Mutating a minibinder against an Xre/MbcA/ParS-like antitoxin

Target sequence: MATLKIGSPPAHGYELPSSWAEAFCTTVDHIARFVDLPSQSLKRKDRIMNVKVQTRLIEVHALLRRVRPWFNSDQAAWAWYIGEPLVAFGRLTPAEIIKIHHEKGIEALNDWITERELGGFQ

Starting binder sequence: SSAADELMARLMRGNAEPLARAVARGETADEFFRRKFGPYVDEDDPDEENRAFFRRFRENLREREREIRA

In silico complex, binder last:
């Protein structure tokens, strides 16, 4: 079983929840919680390929890929995603922003990352 | 949605070579889909968007098969 590496495309073009759980030393239930999906969506074999499941995982993976260079490890990027309160967002974590604002949250986080990348020249 | 478009692109890229090998062995696109994705796709999913996505994916595989055989 291939372990997730942030920034590497999955071998067969889809995200695998067990690979995420292994990479971040956690459970599939924990992954589901922080990507805002029902746990059964990630645990049932015949639900893993559900389009909504895959698109949410792809969206979160893309965010992690963008911030990955800020950290020394994949695990540190995940810890930021689940636990870092962002002042610009009223101290919500990235996971909470997505849970509350869905696509708009993803857009806002991407814009915020862009601003930080540009400011990194200073 | 652009996320669903990205998933389709990823699936088509990730399965291009496996499909070509399967077709070379005499497998149809439908047989390839059933073998590789059948255990993981609920064809009776009540969500029409999900069913429509996988109908489109199967059609894209058939089109690729036709291109391989041409």
């Amino acid at each position: 079983m291939a372990t997730l590496k942030i920034g590497s495309p999955p071998a067969h073009g889809y995200e695998l929840p067990s690979s995420w759980a292994e990479a971040f030393c956690t459970t599939v239930d924990h992954i589901a919680r922080f990507v805002d999906l029902p746990s059964q969506s990630l645990k049932r074999k015949d639900r893993i390929m559900n389009v909504k499941v895959q698109t949410r995982l792809i969206e979160v993976h893309a965010l992690l890929r963008r911030v990955r260079p800020w950290f020394n490890s994949d695990q540190a990027a995940w810890a930021w995603y689940i636990g870092e309160p962002l002042v610009a967002f009223g101290r919500l974590t990235p996971a909470e922003i997505i849970k509350i604002h869905h696509e708009k949250g993803i857009e806002a986080l991407n814009d915020w990352i862009t601003e930080r990348e540009l400011g990194g020249f200073q | 949605s652009s996320a669903a478009d990205e998933l389709m692109a990823r699936l088509m890229r990730g399965n291009a070579e496996p499909l070509a090998r399967a077709v070379a062995r005499g497998e149809t696109a439908d047989e390839f889909f059933r073998r590789k994705f059948g255990p993981y796709v609920d064809e009776d999913d009540p969500d029409e968007e999900n069913r429509a996505f996988f109908r489109r994916f199967r059609e894209n595989l058939r089109e690729r098969e036709r291109e391989i055989r041409a």

The target is the antitoxin Xre/MbcA/ParS-like toxin-binding domain-containing protein from Gammaproteobacteria, possibly just one domain of it. The binder is a helical protein of 70 residues. Every structure and binding effect described here is a computational prediction, not a measurement.

The site spans two target loops, one around H12 to E15 and another from R44 to N50, along with a helix bearing V51, Q54 and I58. In the starting model, binder helix 1 lies against that helix and the first loop. Binder helix 2 reaches target Y14, K45 and M49, while the following loop and helix 3 meet the stretch from D46 to K52. Each trial mutates the baseline, meaning the best design so far, and is compared with it.

Trial 1. The mutation is K36→V in binder helix 2, where the lysine only grazes target H12. Should it be adopted, the target is predicted to be held much more tightly. V36 rests against H12, binder N15 gains a hydrogen bond to that histidine, and binder Y40 adds contacts with target Y14 and I48. These gains apparently outweigh the loss of binder L7's contact with target I58 and binder D47's salt bridge to target K52. A compact nonpolar side chain probably suits the histidine ring better than a flexible, charged one. V36 enters the baseline.

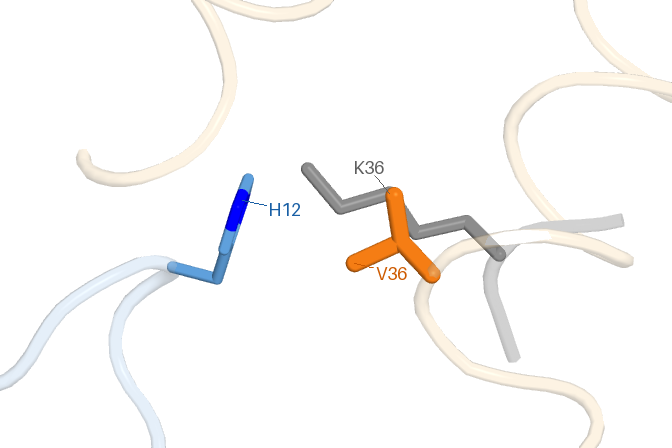
K36→V beside target H12, with the old side chain gray, the new one orange and target residues blue. In every panel, a dashed line is a polar contact in that particular model; the discussion ignores those that don't recur across predictions.

Trial 2. D42→G removes a side chain from the loop after binder helix 2. The aspartate touches target D46, placing like charges close together, and their backbones share a hydrogen bond. Computationally, the binder carrying G42 binds comparably to the baseline. Glycine keeps the backbone bond and gives up both the packing and the repulsion, changes that may cancel. D42 stays.

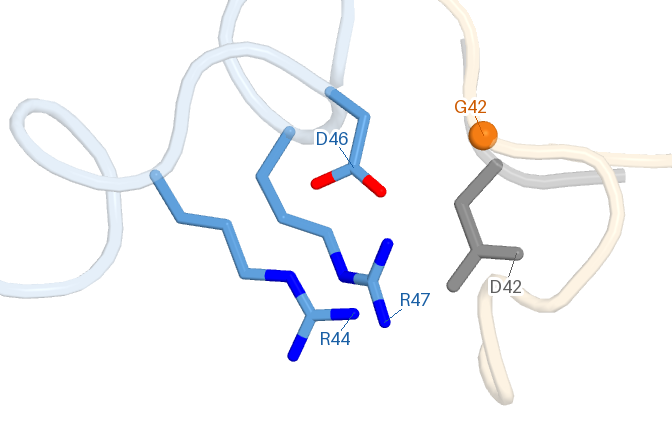
D42→G with target R44, D46 and R47.

Trial 3. L7→A and R10→Y alter binder helix 1 together. L7 sits against target V51 and Q54. R10 touches target P10, G13 and I58, donates a hydrogen bond to the G13 backbone and forms a salt bridge with E15. Relative to the baseline, the double mutant is predicted to bind far worse. It has no reliably modelled placement on the target, so its contacts cannot be read. Alanine offers less nonpolar surface and tyrosine lacks the positive charge, but either or both could be responsible. Neither is kept.

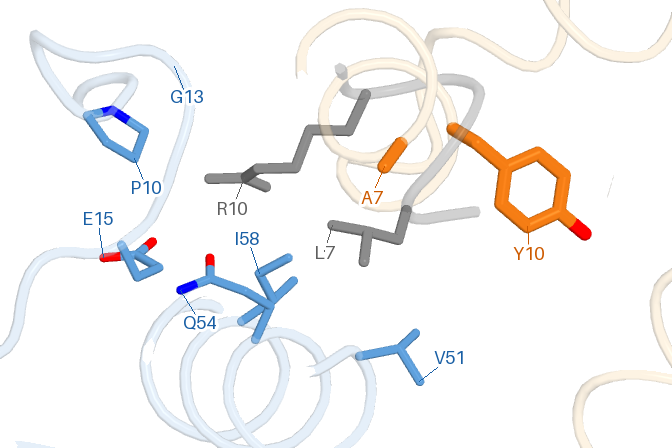
L7→A and R10→Y with target P10, G13, E15, V51, Q54 and I58.

Trial 4. Y40→H in binder helix 2 is paired with F54→Y in helix 3. Y40 nestles among target Y14, L16, K45, I48 and M49, with a backbone hydrogen bond to M49, which F54 also touches. Should both be adopted, the target is expected to be held about equally tightly. H40 makes no lasting contact, and binder L11 loses M49. However, Y54 keeps its packing and adds a hydrogen bond to the M49 backbone, while binder V36 gains a backbone hydrogen bond with target K45. The gains may offset the losses, though the two mutations cannot be judged separately. The baseline is unchanged.

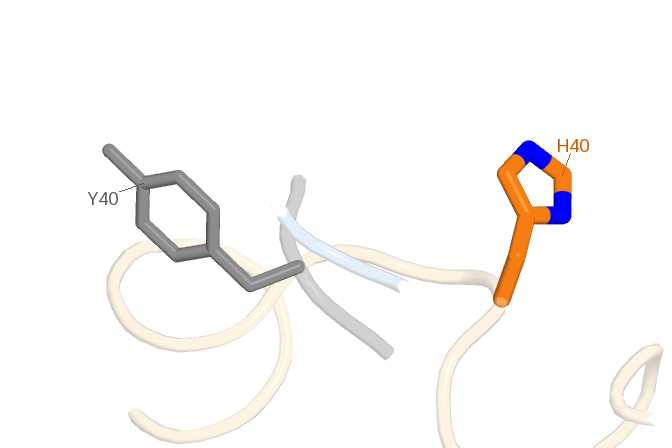
Y40→H, with the old binder superimposed on the new pose and no target residue near enough to draw.

Trial 5. R10→E reverses the charge of the binder arginine that bonds to target G13 and E15. Computationally, the binder carrying E10 binds unfavorably compared with the baseline. The glutamate only brushes target G13 and I58, and both polar links are gone. A carboxylate cannot donate a hydrogen bond as arginine does, and it carries the same charge as E15, which likely explains the decline. R10 is retained.

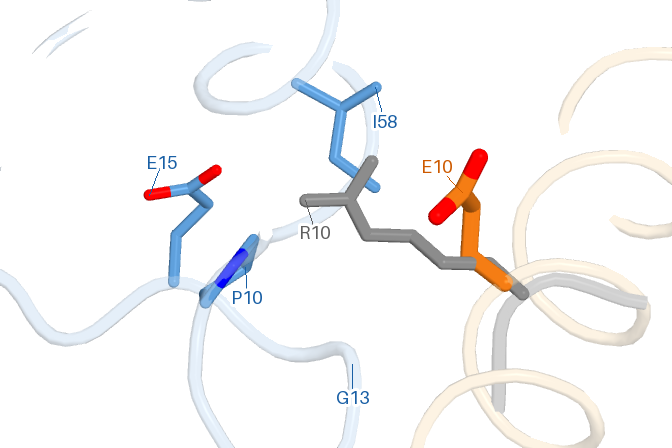
R10→E with target P10, G13, E15 and I58.

Trial 6. V36→R and Y40→G change binder helix 2, replacing the valine on target H12 and the tyrosine that spans both target loops. Relative to the baseline, this pair is expected to bind far worse, and the model cannot settle on a trustworthy arrangement of the complex. Arginine returns a long, charged side chain to position 36, while glycine removes a broad packing surface and tends to weaken helices. Both are plausible causes, and both mutations are discarded.

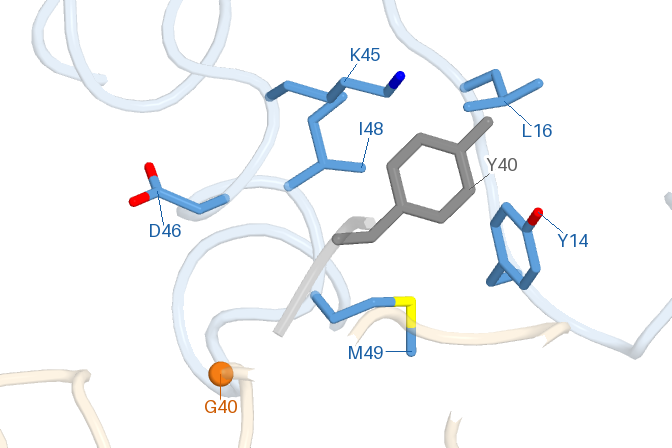
Y40→G, with the variant superimposed on the earlier design's pose, near target Y14, L16, K45, D46, I48 and M49.

Trial 7. D42→H puts a ring in place of the binder aspartate next to target D46. Should it be adopted, the predicted hold on the target stays about the same. H42 still touches D46 without the like-charge pairing, but the backbone hydrogen bond to it disappears. Binder L11 and Y40 also lose, respectively, their packing and backbone bond with target M49. As with glycine, relief from repulsion may balance what is lost. The baseline keeps D42.

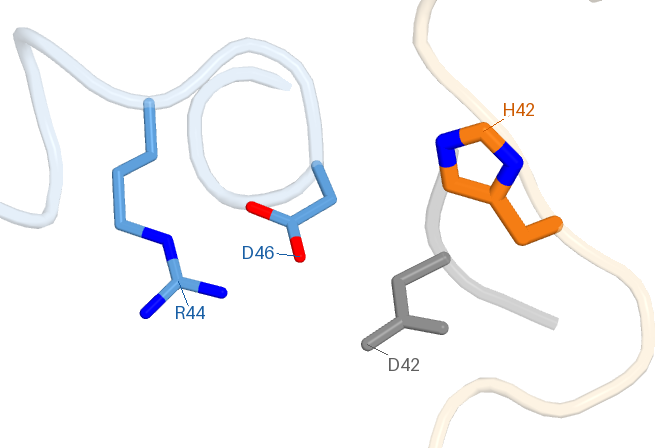
D42→H with target R44 and D46.

Trial 8. F37→L swaps an aromatic side chain for an aliphatic one in binder helix 2, where F37 lies against target Y14 and M49. Computationally, the binder carrying L37 binds on a par with the baseline. Leucine reaches the same partners, which suggests that this packing needs nonpolar surface more than it needs a ring. Binder V36 gains a backbone hydrogen bond with target Y14 and binder D42 a salt bridge with target R47, with no net benefit. The mutation is not carried forward.

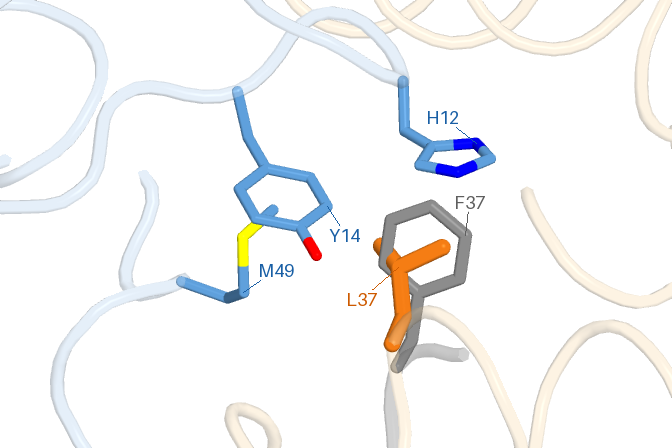
F37→L with target H12, Y14 and M49.

Trial 9. Y40→N replaces the binder tyrosine that contacts target Y14, L16, K45, I48 and M49. Relative to the baseline, it is predicted to bind far worse. The small, polar asparagine finds no stable partner, and binder L11 loses M49, although binder V36 gains a backbone hydrogen bond with target K45. Lost packing is the likely cost. Trial 4 shows similar contact changes without the penalty, so either the histidine ring preserves something the contacts do not reveal, or Y54 compensates there. Y40 stays.

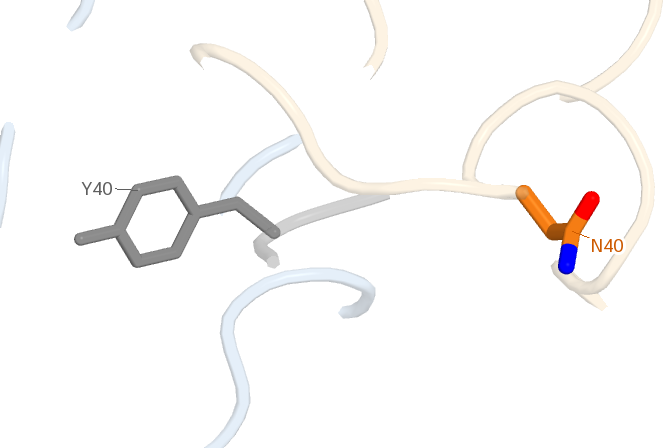
Y40→N, with the old binder overlaid on the new pose and no target residue within drawing range.

Trial 10. F37→Y and P39→E both fall in binder helix 2. F37 touches target Y14 and M49, whereas P39 makes only glancing contact with target K45 and D46. Should the pair be adopted, the target is predicted to be held more tightly. Y37 preserves the packing and adds a hydrogen bond to the target H12 backbone. E39 forms a salt bridge with K45 and a backbone hydrogen bond with D46. Binder F32 also reaches H12, and binder D42 pairs with target R47. Each mutation supplies a polar group with a suitable partner, so either or both may account for the gain. Both join the baseline.

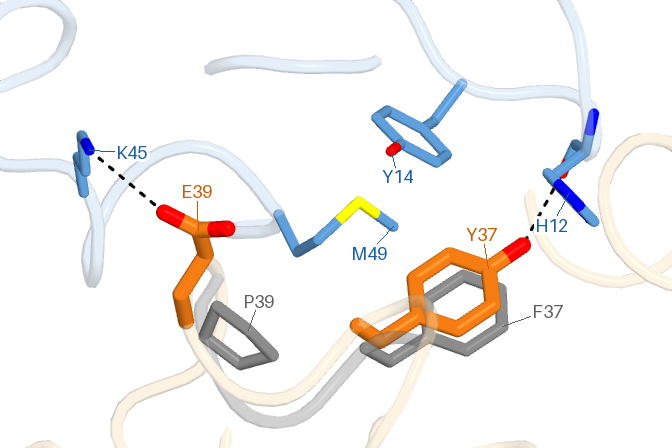
F37→Y and P39→E with target H12, Y14, K45 and M49.

Trial 11. D42→S changes a binder aspartate that now has a salt bridge with target R47 as well as its packing and backbone bond with D46. Computationally, the binder carrying S42 binds unfavorably compared with the baseline. Serine keeps no consistent contact. Binder D45 loses its links to target R47 and N50, and binder Y40 loses its backbone bond with target M49, though binder E39 gains packing on target K45. In this baseline, the aspartate seems to help position the whole loop. It is retained.

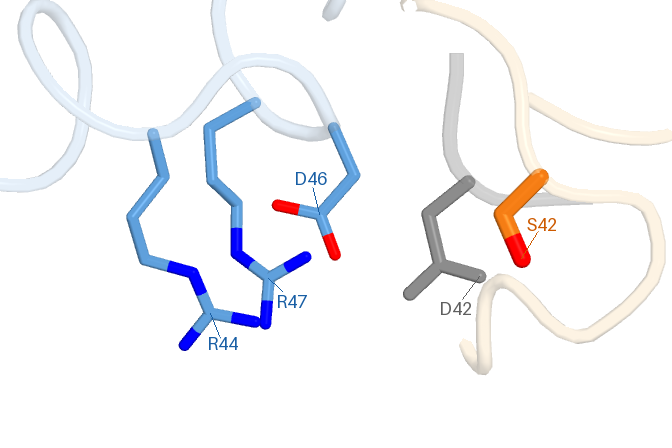
D42→S with target R44, D46 and R47.

Trial 12. Y37→W enlarges the binder residue that rests on target Y14 and M49 and bonds to the H12 backbone. Relative to the baseline, its modelled binding is far worse. Tryptophan keeps the packing but not the hydrogen bond. Binder helix 1 also rearranges its contacts: L7 trades target V51 for I58, A3 gains target E59, L11 loses target G13, and N15 loses its bond to the H12 backbone. Phenylalanine and leucine also lack the hydroxyl, so the size of the drop suggests that the bulkier ring disturbs the wider fit too. Y37 stays.

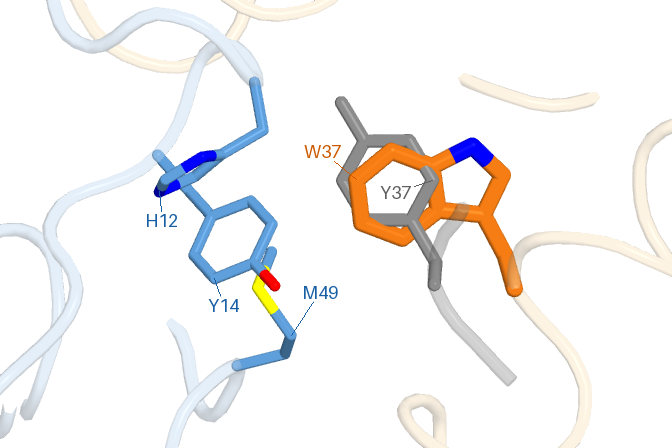
Y37→W with target H12, Y14 and M49.

Trial 13. D42→G is tried on the baseline containing Y37 and E39, where the aspartate engages target D46 and R47. Should it be adopted, the target is expected to be held much more weakly. This time glycine has no persistent contact. Binder E39 loses its salt bridge with target K45, and binder R10 and L11 lose packing on target G13 and M49, respectively. The same mutation is predicted to be neutral in trial 2, where there is no R47 bridge to lose. That bridge, or a greater need for a well-ordered loop beside E39, may explain the difference. D42 remains, and the comparison shows why a mutation needs retesting once its neighbors change.

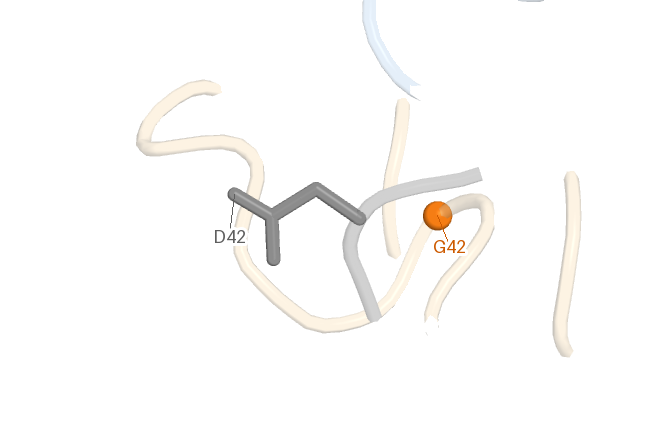
D42→G, with the old binder superimposed on the new pose and no target residue close enough to show.

Trial 14. L7→Q places a polar side chain in binder helix 1, where leucine meets target V51 and Q54. Computationally, the binder carrying Q7 binds very unfavorably compared with the baseline. Glutamine touches both partners and even adds a hydrogen bond to the target M49 backbone, but binder R10 loses packing on target G13 and binder Y40 on M49. Burying an amide beside a valine probably costs more than the new bond repays. L7 is kept.

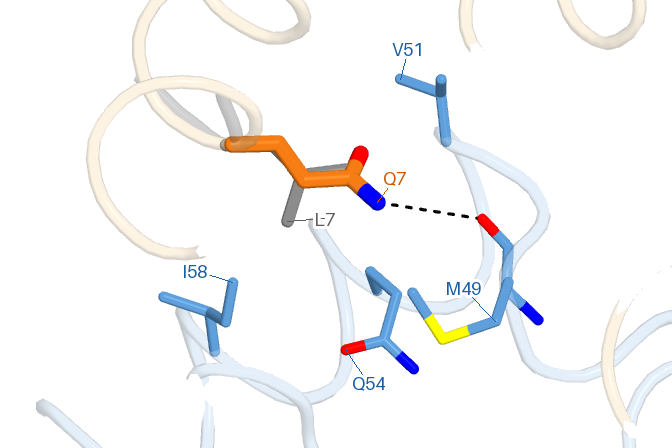
L7→Q with target M49, V51, Q54 and I58.

Trial 15. G14→N adds a side chain in binder helix 1, where glycine scarcely reaches target H12 and G13. Relative to the baseline, it is predicted to bind better. N14 fits against both residues with no other change in contacts. It appears to fill unused space beside the target loop, so the gain is more likely from shape than from hydrogen bonding. N14 enters the baseline.

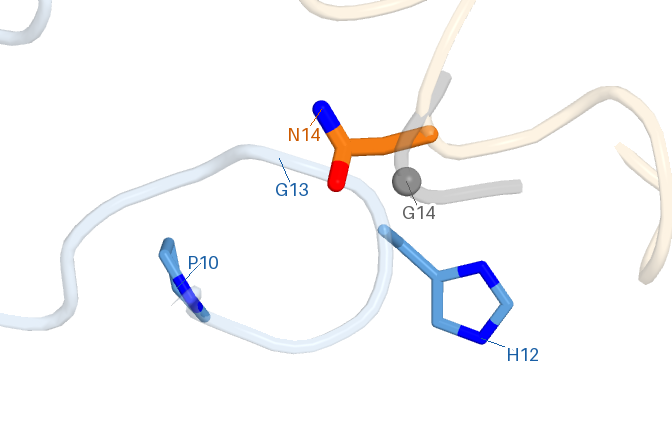
G14→N with target P10, H12 and G13.

Trial 16. R10→T shortens the binder residue that touches target G13 and I58, bonds to the G13 backbone and pairs with E15. Should it be adopted, the target is predicted to be held more weakly. Threonine keeps only the packing on G13. Since neutral threonine and acidic glutamate both fall short, the position seems to benefit from arginine's reach and positive charge. R10 stays.

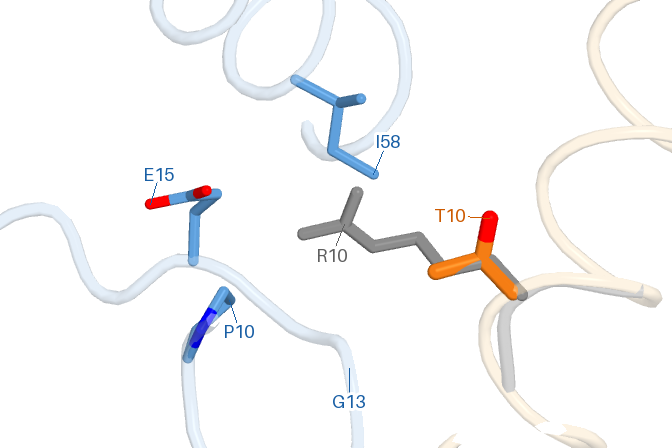
R10→T with target P10, G13, E15 and I58.

The best design overall comes from trial 15 and carries G14→N, K36→V, F37→Y and P39→E. Its interface is modelled with confidence, and it is predicted to bind far better than the starting binder.

Final binder sequence: SSAADELMARLMRNNAEPLARAVARGETADEFFRRVYGEYVDEDDPDEENRAFFRRFRENLREREREIRA

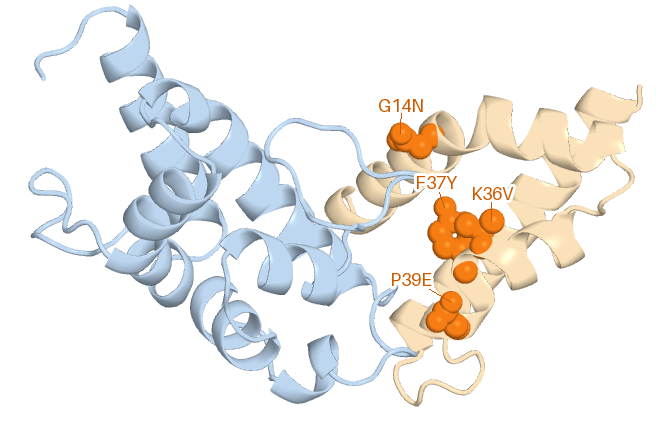
The final complex, with the target pale blue, the binder pale orange and side chains that differ from the start as orange spheres.

For this target, the predictions favor a close fit around its H12 and G13, provided by a compact valine at binder position 36 and an asparagine at 14. They favor nonpolar contact on the target's Y14, M49 and V51: leucine at binder position 7, a broad tyrosine at 40, and a medium-sized side chain at 37. Tyrosine at 37 also reaches the H12 backbone, although its benefit is seen only together with E39.

Around that core, the predictions favor complementary charges, with binder R10 facing target E15, binder E39 facing target K45, and binder D42 facing target R47. They disfavor glutamine at 7, an acidic or short residue at 10, tryptophan at 37 and asparagine at 40, as well as serine or glycine at 42 once Y37 and E39 are present. A new hydrogen bond looks most useful when the surrounding packing survives it.